Substitutions in a nanobody modelled against D-alanyl carrier protein

The starting design was a 113-residue nanobody placed against a largely helical face of D-alanyl carrier protein from Bacillota. All structures were predicted, and every outcome reflects a computed assessment of the interface rather than a measurement.

Target sequence: MREKILDILCQVCGSEEIRENPDVELYETGLLDSFGTVQLLVAIEEELHMAIPISEIDREMWATPHKIIKFIEERR

Starting nanobody sequence: QVQLQESGGGLVQAGGSLRLSCAASGNSRELRLLGWYRQAPGKEREFVAAISSSGIIAYADSVKGRFTISRDNAKNTVYLQMNSLKPEDTAVYYCASYGRLYWGQGTQVTVSS

A model of the two together, with the target as the first chain:
């Protein structure tokens, strides 16, 4: 689960450094924006078979790779 | 391979409306997400709106309530209905696909006061 989510994040953000820094601030650093957020949701639907409504996305709760992984793992 | 073709730009008075289209063809994986960016002279390209093939939609705060994105999955065509246009909406509007690897040539929107 965690490794699949990291793979998706690296692809969407265009950076492998996310694996080494799961606390990086994704929106504040520009690694993720609104287009990238929709990309992530699309990839999560396909790879993890999980449809997350965009209305549930809070940029503070999705601010880092660690927080995204926690959010997804709690919805299993 | 993905091809994106924008159309519908033009000159319009403030308060007016335009409808942009982006006809997309190519790899279906890349067409799972289509969206719009815009770039005004001297500014960085900025996000406007995006829509996935499953209906996920996002808008920039500056256009919420005025612009509506929609999609015809059978035609792989995405539309941007732009209402209540303002001079600050003047830009070249670009269509982008999933991963932002493919972009159209852009369509000019000019809003006069």
């Amino acid at each position: 689960m965690r490794e699949k989510i990291l793979d998706i994040l690296c692809q969407v953000c265009g950076s492998e450094e996310i694996r080494e820094n799961p606390d990086v601030e994704l929106y504040e650093t520009g690694l993720l924006d609104s287009f990238g957020t929709v990309q992530l949701l699309v990839a999560i639907e396909e790879e993890l078979h999980m449809a997350i409504p965009i209305s549930e996305i809070d940029r503070e709760m999705w601010a880092t790779p660690h927080k995204i992984i926690k959010f997804i793992e709690e919805r299993r | 391979q993905v091809q994106l073709q924008e159309s519908g730009g033009g000159l319009v008075q403030a308060g007016g409306s335009l409808r942009l289209s982006c006809a997309a063809s190519g790899n279906s994986r890349e067409l799972r997400l289509l969206g719009w960016y815009r770039q005004a002279p001297g500014k960085e390209r900025e996000f406007v709106a995006a829509i996935s093939s499953s209906g996920i939609i996002a808008y920039a705060d500056s256009v919420k309530g005025r612009f509506t994105i929609s999609r015809d999955n059978a035609k792989n065509t995405v539309y941007l209905q732009m209402n209540s246009l303002k001079p600050e909406d003047t830009a070249v509007y670009y269509c982008a696909s999933y991963g932002r690897l493919y972009w159209g040539q852009g369509t000019q929107v000019t809003v006069s006061s």

Numbering is sequential along each chain, with no antibody scheme applied. The binder surrounded target Phe35 with Leu33 (CDR1), Tyr37 and Phe47 (framework), Ala50 (CDR2) and Arg100 (CDR3), while its Ile56 lay against target Val38, Leu41 and Ile54. Binder Arg32 and Arg100 formed salt bridges with target Glu46 and Asp33, respectively. This design was the first lead.

1. The first variant combined L33Y and Y98T. Binder Leu33 had rested on target Phe35, Val38 and Gln39, and Tyr98 of CDR3 on target Gln39 and Val42. The variant ranked far lower than the start. No reliable pose emerged, so crowding at position 33 and lost packing at 98 remained only possible explanations.

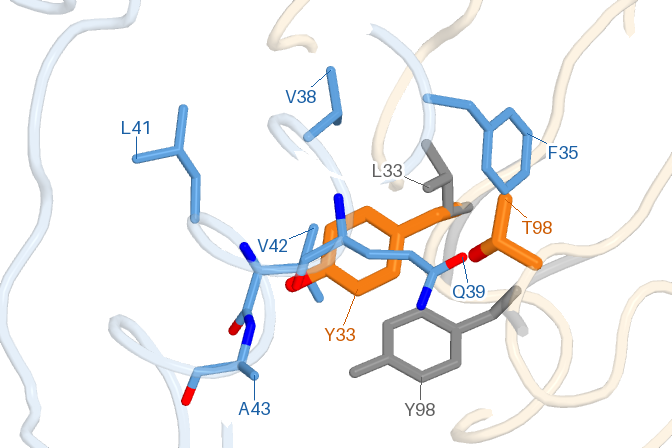
L33Y and Y98T overlaid on the earlier pose near target Phe35, Val38, Gln39 and Val42, with old side chains gray, new ones orange and target residues blue. Here and below, any dashes link polar atoms that lie close in one sampled model; the text counts only contacts that most of the models share.

2. L33V changed the same leucine, and G99Y replaced a CDR3 glycine whose backbone hydrogen-bonded to target Gln39. This pair ranked higher and became the current lead. Val33 kept the leucine's contacts. Tyr99 retained the backbone bond, lay against target Val12 and Leu31, Leu32, Asp33, Phe35 and Gly36, and hydrogen-bonded to the Leu31 and Asp33 backbones. Filling this site probably outweighed losses that included binder Arg100's salt bridge and binder Ser54's bond to target Glu45, although neither substitution was tested alone.

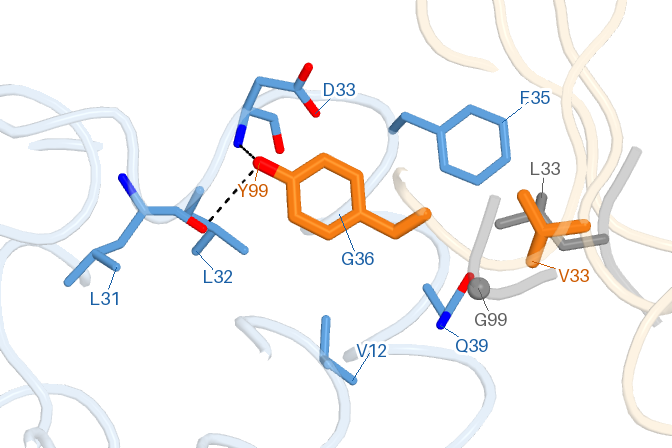
G99Y and L33V with target Val12, Leu31, Asp33, Phe35 and Gln39.

3. R32Y replaced the CDR1 arginine that contacted target Val42 and paired with Glu46. It ranked lower than the current lead. Tyr32 reached only Val42, suggesting that a neutral ring could not replace the attraction to the glutamate.

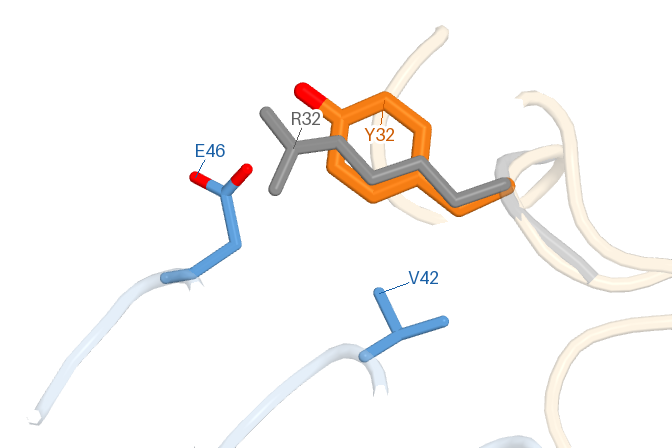
R32Y beside target Val42 and Glu46.

4. A58S added a hydroxyl to a CDR2 residue that grazed target Ser34, Val38 and Ile54. The ranking was essentially unchanged, and the lead kept its alanine. Ser58 made the same marginal contacts, apparently finding no useful partner.

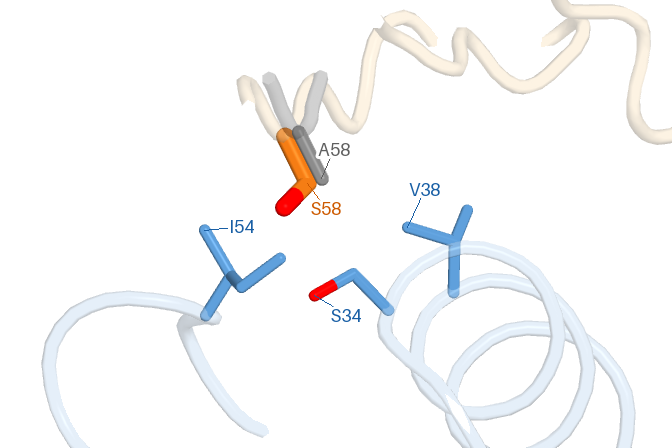
A58S near target Ser34, Val38 and Ile54.

5. Y98E and L101R came together in CDR3. Tyr98 had hydrogen-bonded to target Gln11 and leaned on Gln39, whereas Leu101 had no consistent contact. The combination ranked lower. Glu98 kept only the Gln39 contact, and Arg101 found no stable partner. Binder Tyr99 shifted from target Leu31 and Leu32 toward Gln11, while binder Arg100 regained its salt bridge. The rearrangement may have been costly, but this variant could not separate the two substitutions.

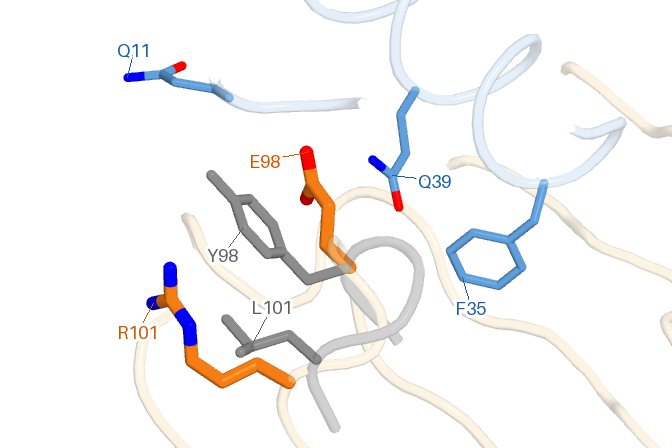
Y98E and L101R with target Gln11, Phe35 and Gln39.

6. Y99N exchanged the tyrosine lying between target Val12 and the Leu31–Asp33 loop for a small amide. The result ranked below the current lead. Asn99 still met Val12 and Gln39 and bonded to the target Gln11 backbone, but lost the loop. Renewed contacts from binder Arg100 to target Asp33 and Phe35 apparently did not compensate.

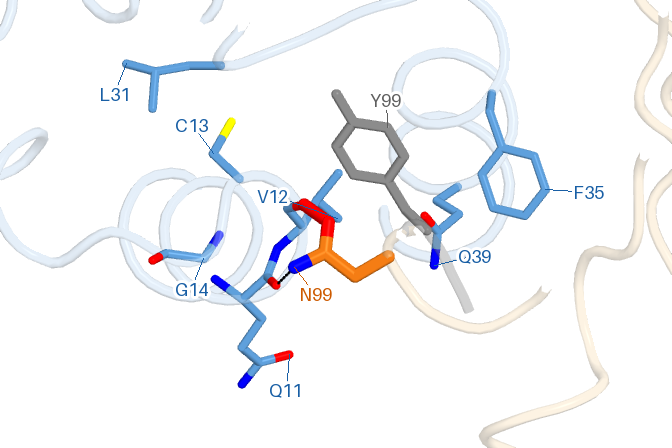
Y99N among target Gln11, Val12, Leu31, Phe35 and Gln39.

7. G35W in CDR1 and S52R in CDR2 enlarged two small residues, the first just touching target Phe35 and the second skimming Val38 and Val42. The variant ranked much lower and could not be placed with confidence. Either bulky side chain may have obstructed the target's approach.

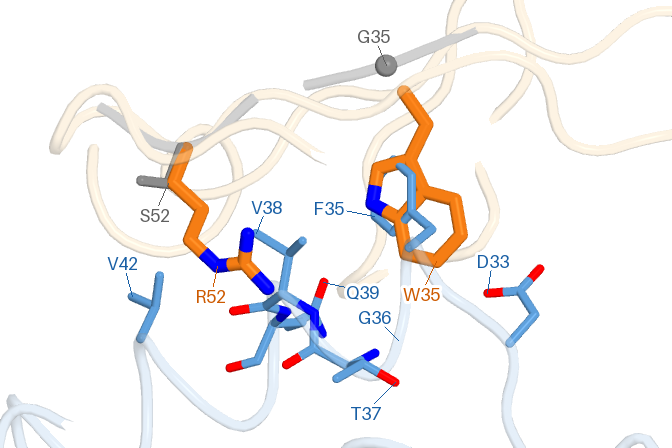
G35W and S52R superimposed on the earlier pose, with target Phe35, Val38 and Val42.

8. Y99E put a carboxylate in place of the ring against the target's Leu31–Asp33 loop. A lower ranking followed. Glu99 made only faint contact with target Gln39, and binder Arg100 moved its hydrogen bond from the target Gly30 backbone to that of Val12. A negative charge probably suited this partly nonpolar site beside Asp33 poorly.

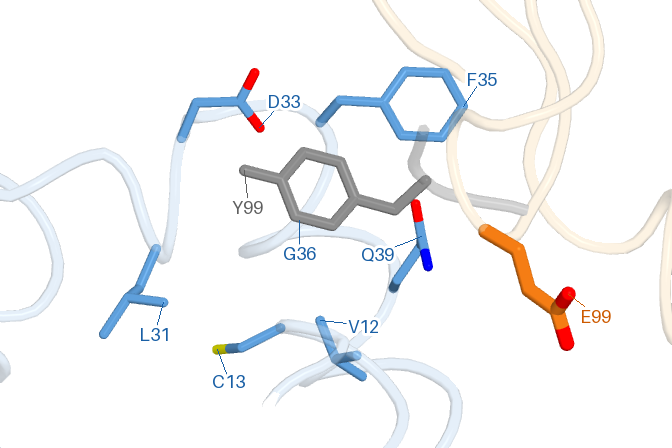
Y99E with target Val12, Leu31, Asp33 and Gln39.

9. R100T shortened the CDR3 residue that hydrogen-bonded to the backbone of target Gly30. It ranked far lower. Thr100 made no lasting contact, suggesting that arginine's reach, and perhaps its charge, mattered here.

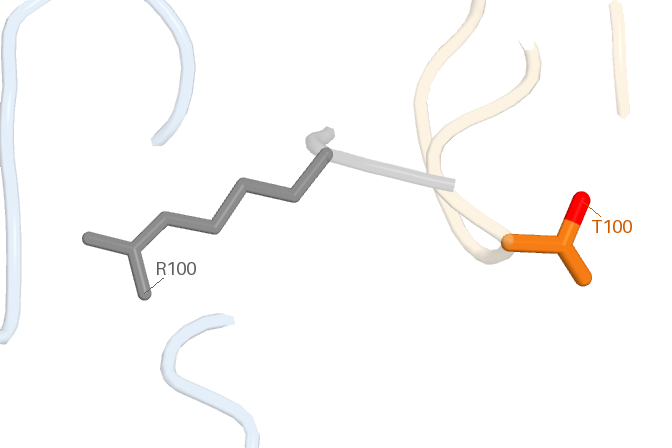
R100T with the old binder overlaid on the new pose and no target residue near enough to draw.

10. Y98F removed the hydroxyl from the tyrosine that bonded to target Gln11 and rested on Gln39. This variant ranked far below the current lead and gave no dependable pose. Losing the hydrogen bond may have contributed, but the contacts did not explain so large an effect.

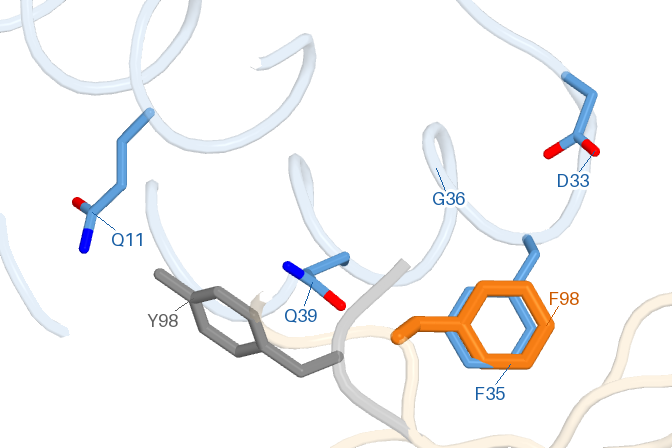
Y98F placed on the earlier pose near target Gln11, Phe35 and Gln39.

11. L34Y altered a CDR1 residue at the fringe of target Phe35, while Y99Q replaced the ring spanning target Val12 and the Leu31–Asp33 loop. Together they ranked lower. Tyr34 stayed peripheral, and Gln99 kept only its backbone bond to target Gln39. The vacated site was the likelier cause, though L34Y may have contributed.

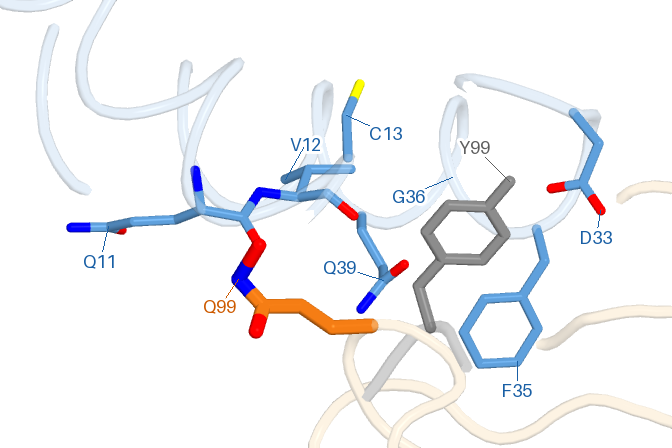
Y99Q with target Val12, Asp33, Phe35 and Gln39.

12. S28L and L34M both lay in CDR1, where Ser28 had no regular target contact and Leu34 only brushed target Phe35. The variant ranked higher, and both substitutions were carried forward. Leu28 and Met34 were no more engaged than their predecessors, so the contacts left the gain unexplained.

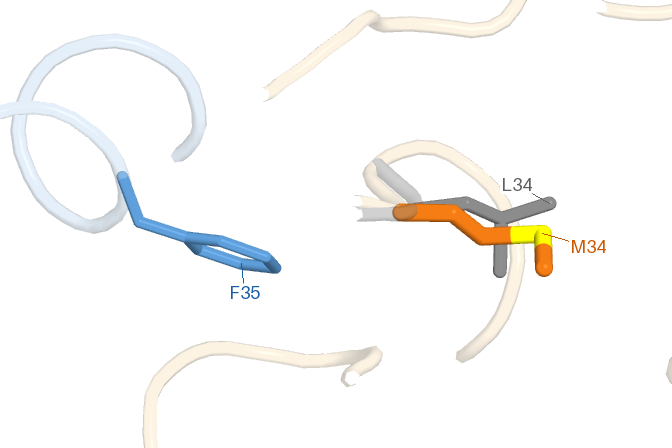
L34M beside target Phe35.

13. M34L restored leucine at the edge of target Phe35, and Y99N removed the tyrosine now bonded to the backbones of target Leu31, Leu32 and Asp33. Against the current lead, the pair ranked far lower. Leu34 remained marginal, and Asn99 held only target Val12 and Gln39. Binder Arg29 also lost a salt bridge to target Glu46. Losing the tyrosine's loop contacts probably mattered, as in variant 6, but the reversal's share was unresolved.

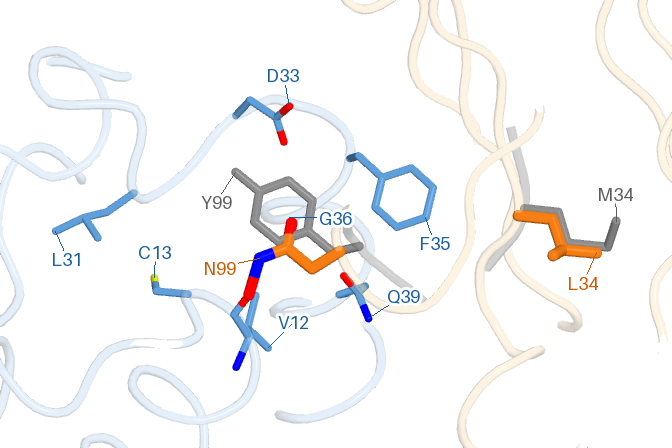
Y99N and M34L with target Val12, Leu31, Asp33, Phe35 and Gln39.

14. A58V enlarged the alanine bordering target Ser34, Val38 and Ile54, alongside Y99N at the Leu31–Asp33 loop. This combination ranked much lower. Val58 settled against Val38 and Ile54, but binder Ile56 lost target Leu41. Asn99 contacted target Gln11, Val12 and Gln39 rather than the loop, a loss that the valine's packing seemingly could not offset.

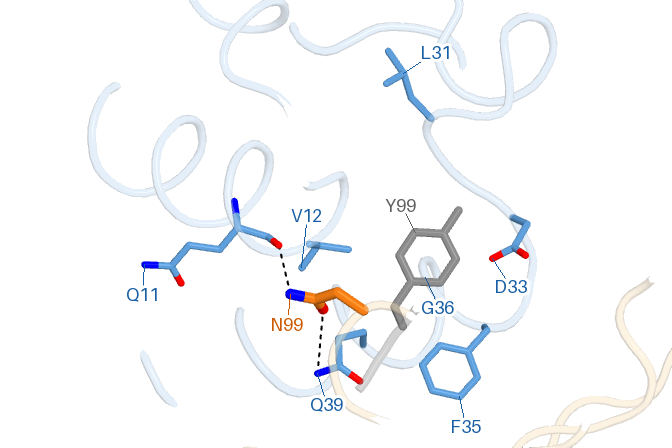
Y99N near target Gln11, Val12, Leu31, Asp33 and Gln39.

15. R100P replaced the arginine that bonded to the target Gly30 backbone and now also lay against Leu31. It ranked far lower, with no trustworthy pose. Proline cannot donate that hydrogen bond and may also have distorted CDR3.

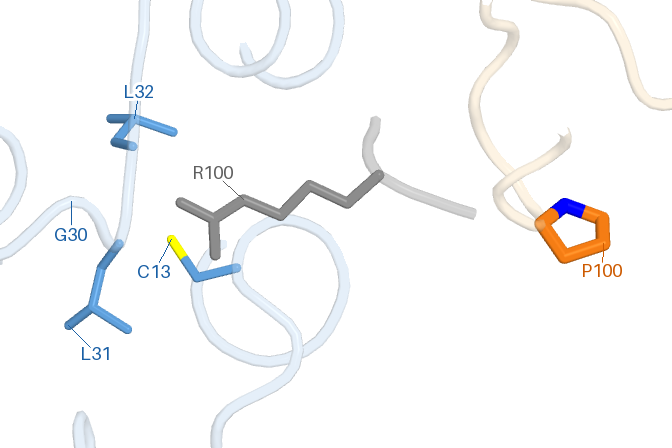
R100P overlaid on the earlier pose with target Cys13, Gly30, Leu31 and Leu32.

16. L101R alone changed the CDR3 leucine that had no persistent target contact. The variant ranked higher and became the current lead. Arg101 only grazed target Gln11, while binder Tyr99 gained packing against target Gln39. Added positive charge may have complemented the acidic target. The result also pointed to Y98E as the liability in variant 5, although the backgrounds differed.

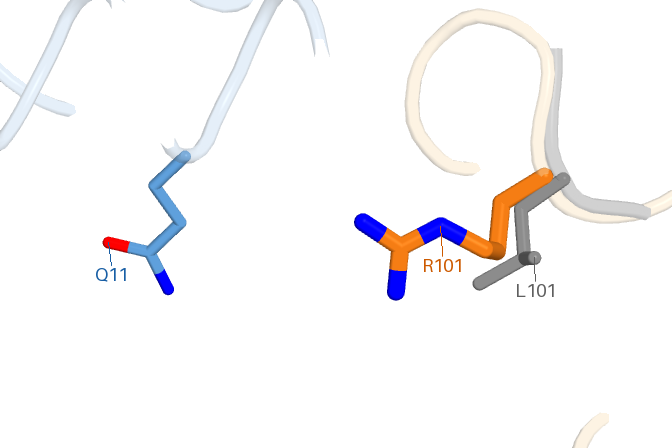
L101R near target Gln11.

The best design overall was variant 16, carrying S28L, L33V, L34M, G99Y and L101R. It ranked far higher than the start, and its interface was predicted with confidence.

Final nanobody sequence: QVQLQESGGGLVQAGGSLRLSCAASGNLRELRVMGWYRQAPGKEREFVAAISSSGIIAYADSVKGRFTISRDNAKNTVYLQMNSLKPEDTAVYYCASYYRRYWGQGTQVTVSS

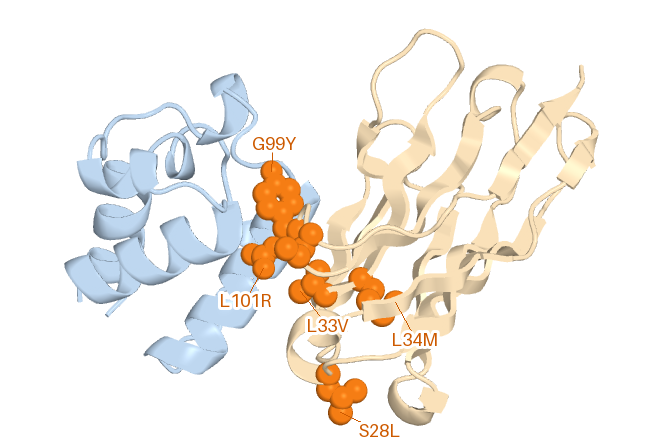
The final complex, with the target pale blue, the binder pale orange and side chains that differ from the start as orange spheres.

Against this target, the predictions favored a largely nonpolar surface around target Phe35 and Val38, supplied by binder Val33, Tyr37, Phe47, Ala50, Ile56 and Ala96. At binder position 99 they favored tyrosine, which combined broad packing with hydrogen bonds to the target's Leu31–Asp33 backbone; every variant with asparagine, glutamine or glutamate there ranked lower. Tyrosine was also preferred at 98, against target Gln39, although its bond to Gln11 was absent from the final model. Arginine was favored at 32 for target Glu46, at 100 for the target Gly30 backbone, and at 101 despite little direct contact. The predictions argued against replacing binder Arg32, Tyr98, Tyr99 or Arg100 and, less certainly because those substitutions came in pairs, against bulky side chains at binder positions 33, 35 and 52.